Client: How does a small helical binder grip a sheet where greasy side chains lie among charged ones, arginines especially? The target is a ketosteroid isomerase homolog from Pseudomonadota.

Target sequence: MAAARGDPAAGAARLASASPGHTQRKRIGRFHDDAAHTRQNRSRMIETENGMTEDERAIRELVDTWISASQSGDIATVLSLMTDDVVFLVPGQAPFGKREFEASAGAMKGAGLDIEGGSEIEEICVLGDWAYLRNRIDMTIRAPGGAAPVRRQGRTLTILRKEADGRWRLARDANLVMPVPPESA

Starting minibinder: MTEEEKRRRREGQRRGLAAARRGELSPDEAVAVLKDIFATVDDYDLMVAALDFLERNPSLLAEARRR

A model of the two together, with the target as the first chain:
């Protein structure tokens, strides 16, 4: 196992960073107003056709399912949202795939880590049978037992593929989310 | 795929993206570079660079969509 994986805080950061739009609680007013209006305006008013509109809706549903499954500890559902050859790219870590993701998610669930904060989808762009999703993350991760919380901020880039069965799945995820240094270090 | 073949692929992808950034590729060529990266990328910096390039070139997004 990589050295970063032996640390529960490092494992939790990997799982939280790999989740597109992950959150423990939704911020109703802010996410409802800002994300919906900004994303649709900034997706360049792509000429609306049924396929493109349906694809964006399916990708948003994938993100919602990922969030709810993560919150309930339903790791099997999260894994089903990925391609078999998924690659996760996290700063300071070697690329890792579905098997390593599963191990990290299990460790986080077993450690009882709590994730608070929010995320915003900044952009969904469909490119035929590929798509990308840009997300802005601001999360606080708390362990039971009084350890100091870890705050992480930044962006994720997710590449999705519409697979032969007609379903969208996460294929690549680059995590630009960084720990926020303590101010009084 | 061997480690040397992966390394060569990444080098070609980096060169293609750099050429696209300098405006040296046609739109079709730039889209081909991006699609190859999206399908095979296993390098953090390369994935981030590909996104950065897309953000600065909205007409390529429209072309990529047609393909």
């Amino acid at each position: 196992m990589a050295a970063a994986r032996g640390d529960p805080a490092a494992g939790a950061a990997r799982l939280a960073s790999a989740s597109p739009g992950h959150t423990q609680r939704k911020r109703i007013g802010r996410f409802h107003d800002d994300a919906a209006h900004t994303r649709q305006n900034r997706s360049r008013m792509i000429e609306t056709e049924n396929g493109m509109t349906e694809d964006e809706r399916a990708i948003r549903e994938l993100v919602d399912t990922w969030i709810s499954a993560s919150q309930s500890g339903d790791i099997a559902t999260v894994l089903s949202l990925m391609t078999d050859d998924v690659v996760f790219l996290v700063p300071g870590q070697a690329p890792f795939g579905k098997r390593e993701f599963e191990a990290s998610a299990g460790a986080m669930k077993g450690a009882g880590l709590d994730i608070e904060g929010g995320s915003e989808i900044e952009e969904i762009c469909v490119l035929g049978d590929w798509a990308y999703l840009r997300n802005r993350i601001d999360m606080t991760i708390r362990a039971p037992g009084g350890a100091a919380p870890v705050r992480r901020q930044g962006r994720t880039l997710t590449i999705l593929r519409k697979e032969a069965d007609g379903r969208w799945r996460l294929a690549r995820d680059a995590n630009l989310v960084m720990p926020v240094p303590p101010e009084s270090a | 795929m061997t480690e040397e073949e992966k390394r060569r692929r990444r080098e070609g992808q980096r060169r293609g993206l750099a050429a696209a950034r300098r405006g040296e590729l046609s739109p079709d060529e730039a889209v081909a570079v991006l699609k190859d990266i999206f399908a095979t990328v296993d390098d953090y910096d390369l994935m981030v660079a590909a996104l950065d390039f897309l953000e600065r070139n909205p007409s390529l997004l429209a072309e990529a969509r047609r393909r």

Consultant: It must cover hydrophobic surface without stranding charges away from water. The structures and binding effects here are predictions, not measurements, and may be mistaken. The binder has 67 residues, so any higher number belongs to the target.

Client: The first round is p.Lys6Arg. What happens?

Consultant: Lys6, in the binder's first helix, has no lasting contact with the target. The substitution is predicted to be harmless, and the start remains the incumbent, the best design so far. Arg6 also stays clear of the target, probably explaining the indifference, although binder Leu61 picks up target Leu127.

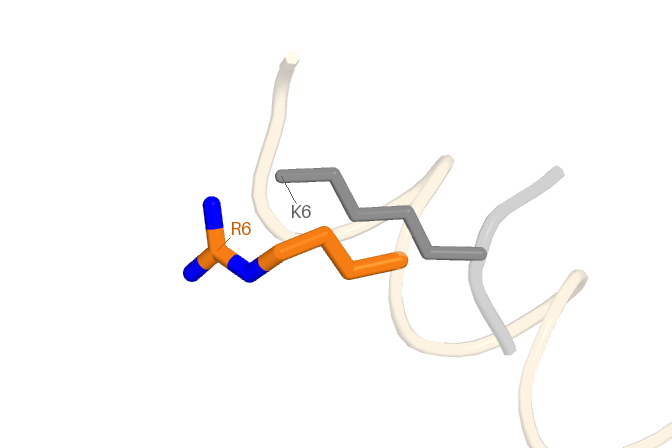
The p.Lys6Arg site, old side chain gray and new orange, with no target residue (blue in these close-ups) near enough to draw. These views use one predicted model apiece and draw its polar contacts as dashes; a bond that most other predictions lack is treated as absent in the text.

Client: What about p.Val41Gln?

Consultant: Val41, in the loop between helices 2 and 3, rests against target Arg172 and hydrogen-bonds to it through the backbone. Predicted affinity is far lower. No reliable bound arrangement emerges, so I can only infer that a flexible polar side chain replaces compact valine poorly.

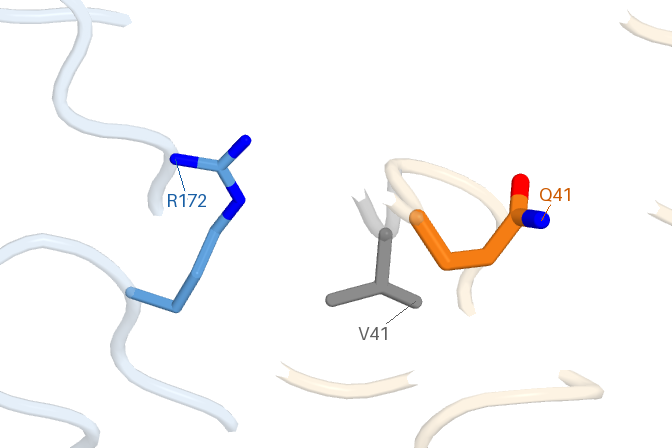
The p.Val41Gln substitution beside target Arg172.

Client: And p.Tyr44Leu?

Consultant: Tyr44, in helix 3, touches target Leu89, Val90, Pro91, Asn175 and Leu176, and hydrogen-bonds to the Asn175 backbone. The modelled interaction gets stronger, making this the incumbent. Leu44 sits among Leu89, Pro91, Ala174 and Leu176. Elsewhere, binder Ala64 reaches Leu127 and binder Leu51 leaves Arg134. Leucine's fit to this nonpolar patch apparently outweighs the lost hydrogen bond.

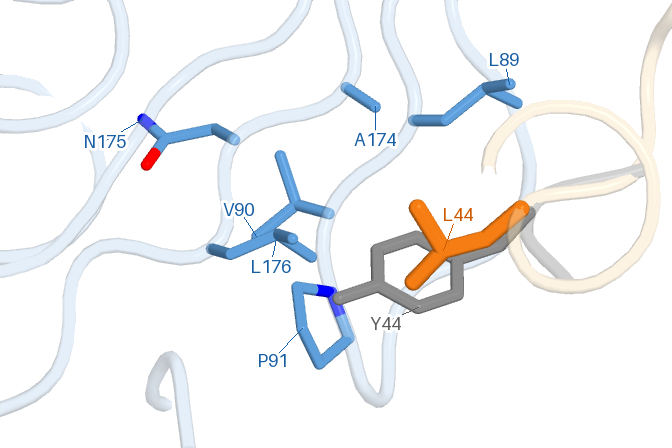
The p.Tyr44Leu substitution among target Leu89, Val90, Pro91, Ala174, Asn175 and Leu176.

Client: With Leu44 in place, how does p.Val41Asp fare?

Consultant: It replaces the valine lying against target Arg172. This design is far less likely to bind, by the model, and is dropped. It has no trustworthy placement on the target. An opposite charge near arginine seems a poor trade for valine's packing.

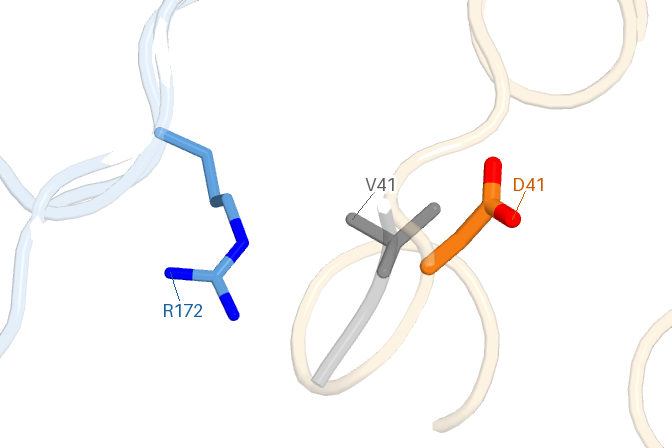
The p.Val41Asp substitution beside target Arg172.

Client: What does p.Arg8Glu/p.Ile37Leu do?

Consultant: Neither Arg8 in helix 1 nor Ile37 in helix 2 steadily touches the target. Predicted affinity is much higher, and both join Leu44 in the incumbent. The new residues make no steady contact either, but binder Val31 and Lys35 now meet target Leu127, with Lys35 hydrogen-bonding to its backbone. Binder Met47 loses Arg172 and Asp173, and Leu51 loses Tyr132. Helix 2 may settle differently, but the cause is uncertain and neither substitution can take sole credit.

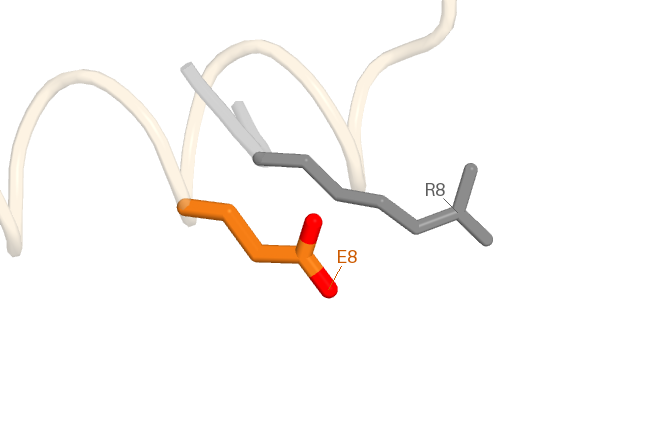
The p.Arg8Glu site, with no target residue near enough to draw.

Client: How about p.Leu44Pro?

Consultant: Leu44 contacts target Leu89, Pro91, Ala174 and Leu176. Proline is expected to hurt badly, so leucine stays. Pro44 reaches only Leu89, Val90 and Pro91, while binder Met47 loses Leu89 and Val31 loses Leu127. Proline probably covers too little of the patch, and its rigid backbone may disturb the helix.

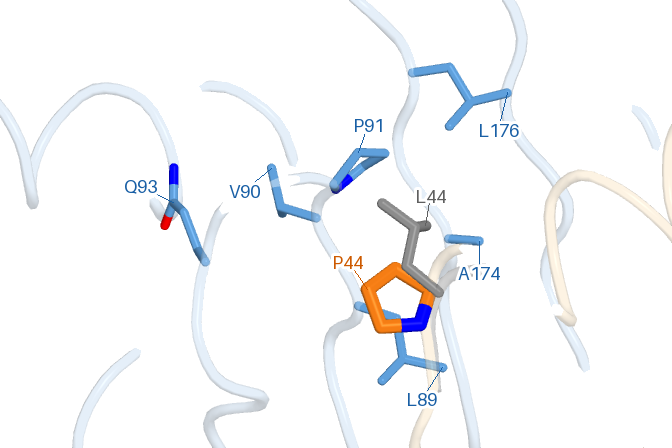
The p.Leu44Pro substitution among target Leu89, Val90, Pro91, Gln93, Ala174 and Leu176.

Client: The next round is p.Asp42Lys/p.Ala50Leu.

Consultant: Loop residue Asp42 grazes target Val87, Leu89 and Pro95, and Ala50 in helix 3 just brushes Leu157. The pair is predicted to be harmful and is not kept. Lys42 now leans on Val87, Leu50 on Leu157, and binder Phe38 on Leu127. However, the Val31 contact and Lys35 hydrogen bond to Leu127 disappear, and Leu44 loses Ala174. Those losses may outweigh the gains, though the blame cannot be divided.

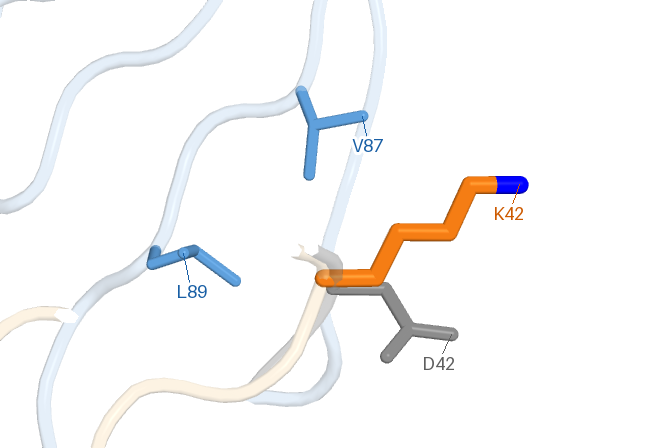
The p.Asp42Lys substitution near target Val87 and Leu89.

Client: And next door, p.Asp43Ser?

Consultant: Asp43, also in the loop, only skims target Leu89. Predicted affinity is about the same, and the incumbent stands. Serine skims it too, suggesting that the charge here contributes little.

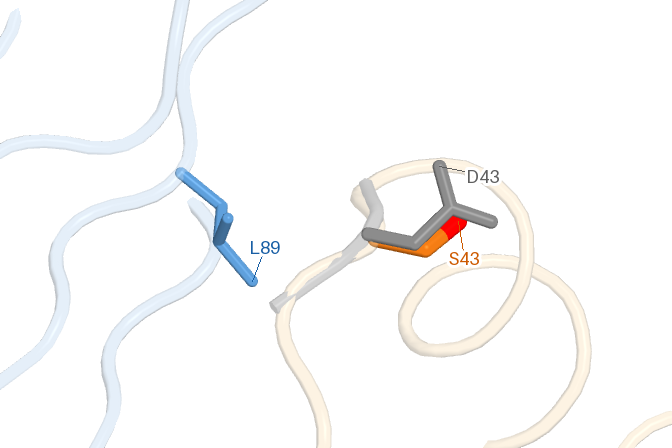
The p.Asp43Ser substitution near target Leu89.

Client: What comes of p.Val41Glu?

Consultant: Valine supplies both packing and a backbone hydrogen bond to target Arg172. The modelled interaction gets far weaker, so valine stays. Glu41 keeps the hydrogen bond but not the packing. Binder Lys35 also loses its bond to Leu127, and Leu44 leaves Ala174. Taken with glutamine and aspartate, this suggests a need for a compact nonpolar side chain.

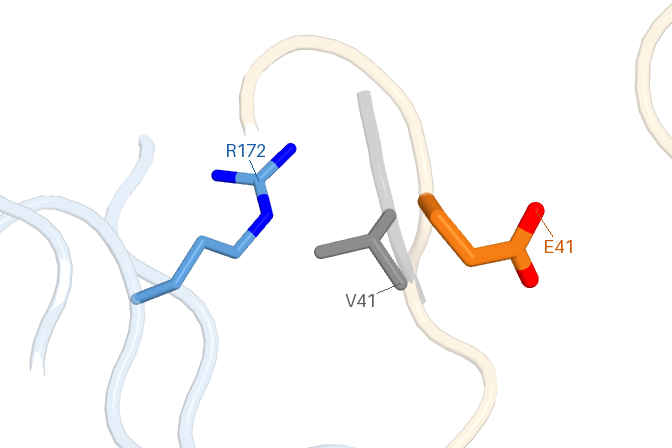
The p.Val41Glu substitution beside target Arg172.

Client: What about p.Leu51Tyr/p.Arg65Ala?

Consultant: Leu51 in helix 3 lies against target Arg134, Arg155 and Leu157, and Arg65 in helix 4 against Cys125. Together the substitutions are expected to hurt, and neither is kept. Tyr51 contacts Tyr132 and Leu157 and hydrogen-bonds to the backbones of Leu133 and Thr158, while Ala65 hardly reaches Leu127. Binder Asp52 loses its salt bridge to Arg155, and the Val31 contact and Lys35 hydrogen bond to Leu127 go too. The ring may displace the binder, but removing Arg65 could matter as much.

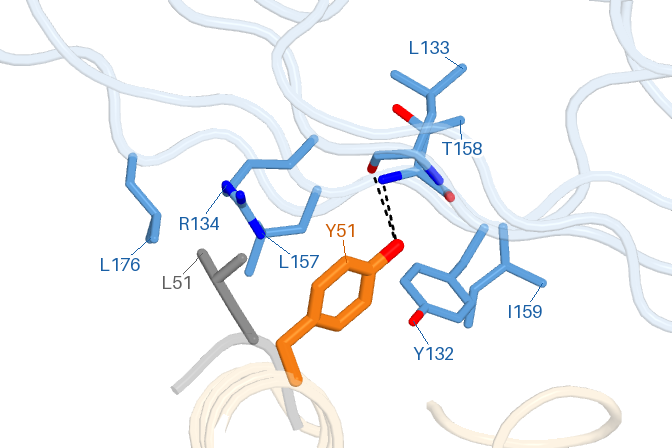
The p.Leu51Tyr substitution with nearby target residues, including Tyr132, Leu133, Arg134, Leu157 and Thr158.

Client: How does p.Val48Glu do?

Consultant: Val48, in helix 3, touches target Leu176. The change is predicted to be harmless but no advance, so the incumbent holds. Glu48 retains Leu176 and forms a salt bridge with Arg155, and binder Leu44 gains Val90. Losses perhaps cancel this: the Val31 contact and Lys35 hydrogen bond to Leu127, and Leu61's contact with Tyr132.

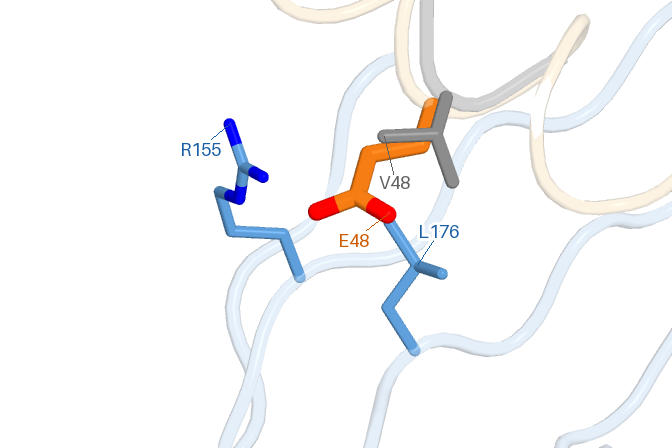
The p.Val48Glu substitution near target Arg155 and Leu176.

Client: And p.Met47Val?

Consultant: Met47 extends from helix 3 to target Leu89, Leu157, Ile159 and Ala174. The variant is less likely to bind, by the model, and is set aside. Val47 reaches only Leu157 and Ala174, while binder Val41 loses its packing against Arg172 and Leu44 loses Ala174. Valine is probably too short to span this hydrophobic surface.

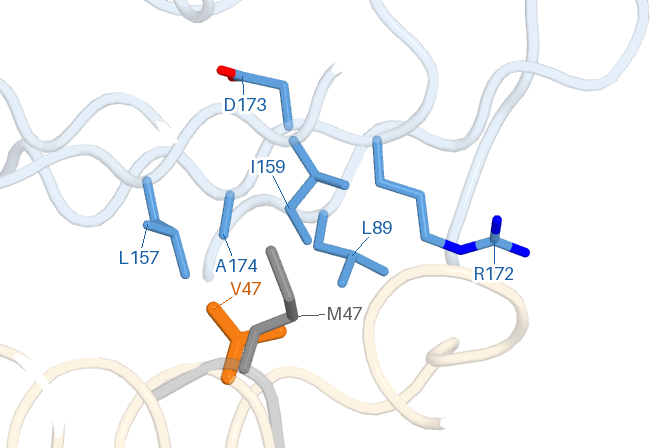
The p.Met47Val substitution among target Leu89, Leu157, Ile159, Arg172, Asp173 and Ala174.

Client: What happens with p.Asp42Met?

Consultant: Asp42 makes only glancing contact with target Val87, Leu89 and Pro95. Predicted affinity is lower, so aspartate remains. Met42 settles against Val87 and Pro95, but binder Lys35 loses Trp130. The contacts don't clearly explain this. Aspartate may support the loop's shape, which would also fit the round containing Lys42.

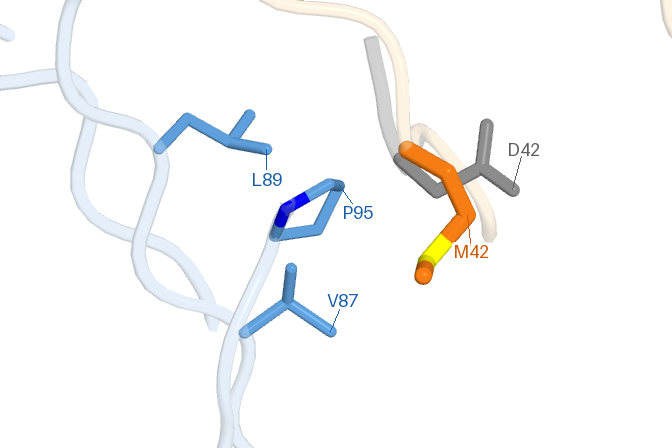
The p.Asp42Met substitution near target Val87, Leu89 and Pro95.

Client: How about p.Leu44Trp?

Consultant: Leucine occupies the target patch of Leu89, Pro91, Ala174 and Leu176. The modelled interaction gets weaker, and the incumbent is unchanged. Trp44 touches Leu89, Val90, Pro91 and Leu176 and, like tyrosine, hydrogen-bonds to the Asn175 backbone while missing Ala174. The Val31 contact and Lys35 hydrogen bond to Leu127 are lost. Aromatic rings may be too bulky to seat as leucine does.

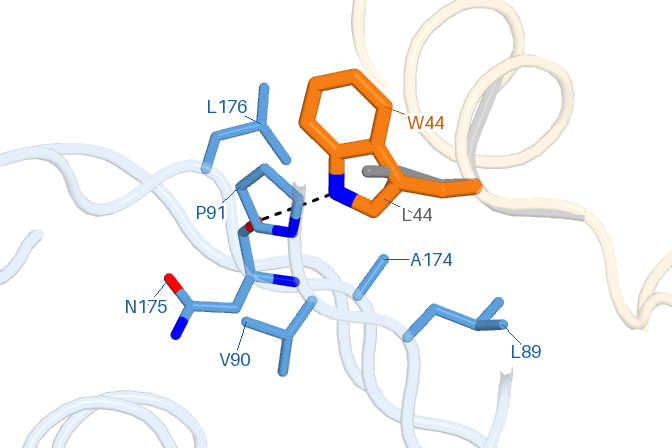
The p.Leu44Trp substitution among target Leu89, Val90, Pro91, Ala174, Asn175 and Leu176.

Client: And p.Lys35Arg/p.Met47Val?

Consultant: Lys35 in helix 2 lies along target Leu127 and Trp130 and bonds to the Leu127 backbone. Met47 spans Leu89, Leu157, Ile159 and Ala174. The pair is predicted to be very harmful and is dropped. Arg35 keeps both interactions with Leu127 but loses Trp130, Val47 again reaches only Leu157 and Ala174, and Val31 leaves Leu127. Since p.Met47Val alone costs less, arginine probably adds harm, at least alongside Val47.

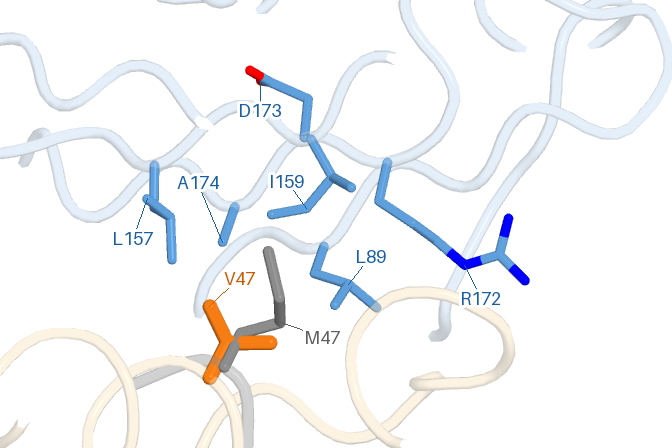
The p.Met47Val substitution of this pair among target Leu89, Leu157, Ile159, Arg172, Asp173 and Ala174.

Client: Which design comes out best overall?

Consultant: The one carrying p.Arg8Glu/p.Ile37Leu/p.Tyr44Leu, with a confidently modelled interface and predicted affinity far higher than the start's.

Its sequence: MTEEEKRERREGQRRGLAAARRGELSPDEAVAVLKDLFATVDDLDLMVAALDFLERNPSLLAEARRR

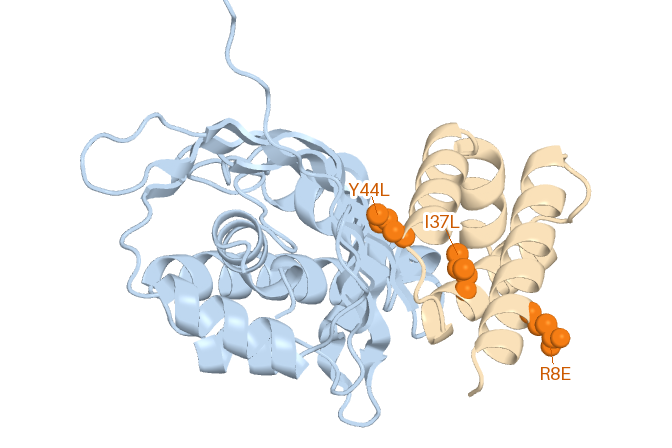
The whole final complex, target pale blue and binder pale orange, with side chains that differ from the start as orange spheres.

Client: So what does this target want from a binder?

Consultant: The predictions favor a fitted hydrophobic centre: compact Val41 against target Arg172, medium-sized aliphatic Leu44 on the patch around Ala174, and long Met47 reaching Leu89 and Ile159. Around it, binder Phe38, Leu51 and Leu54 extend the packing, Asp52 and Glu55 pair with target Arg155, Glu55 also with Arg134, and Lys35 holds Leu127 and Trp130. They also favor keeping Glu8 and Leu37 together, though both lie outside the interface.

The model tolerates Arg6, Ser43 and Glu48. It disfavors polar replacements at 41, proline or large aromatics at 44, shortening 47 to valine, and methionine for Asp42. A new contact often comes with losses elsewhere, so judge each substitution by the whole predicted interface.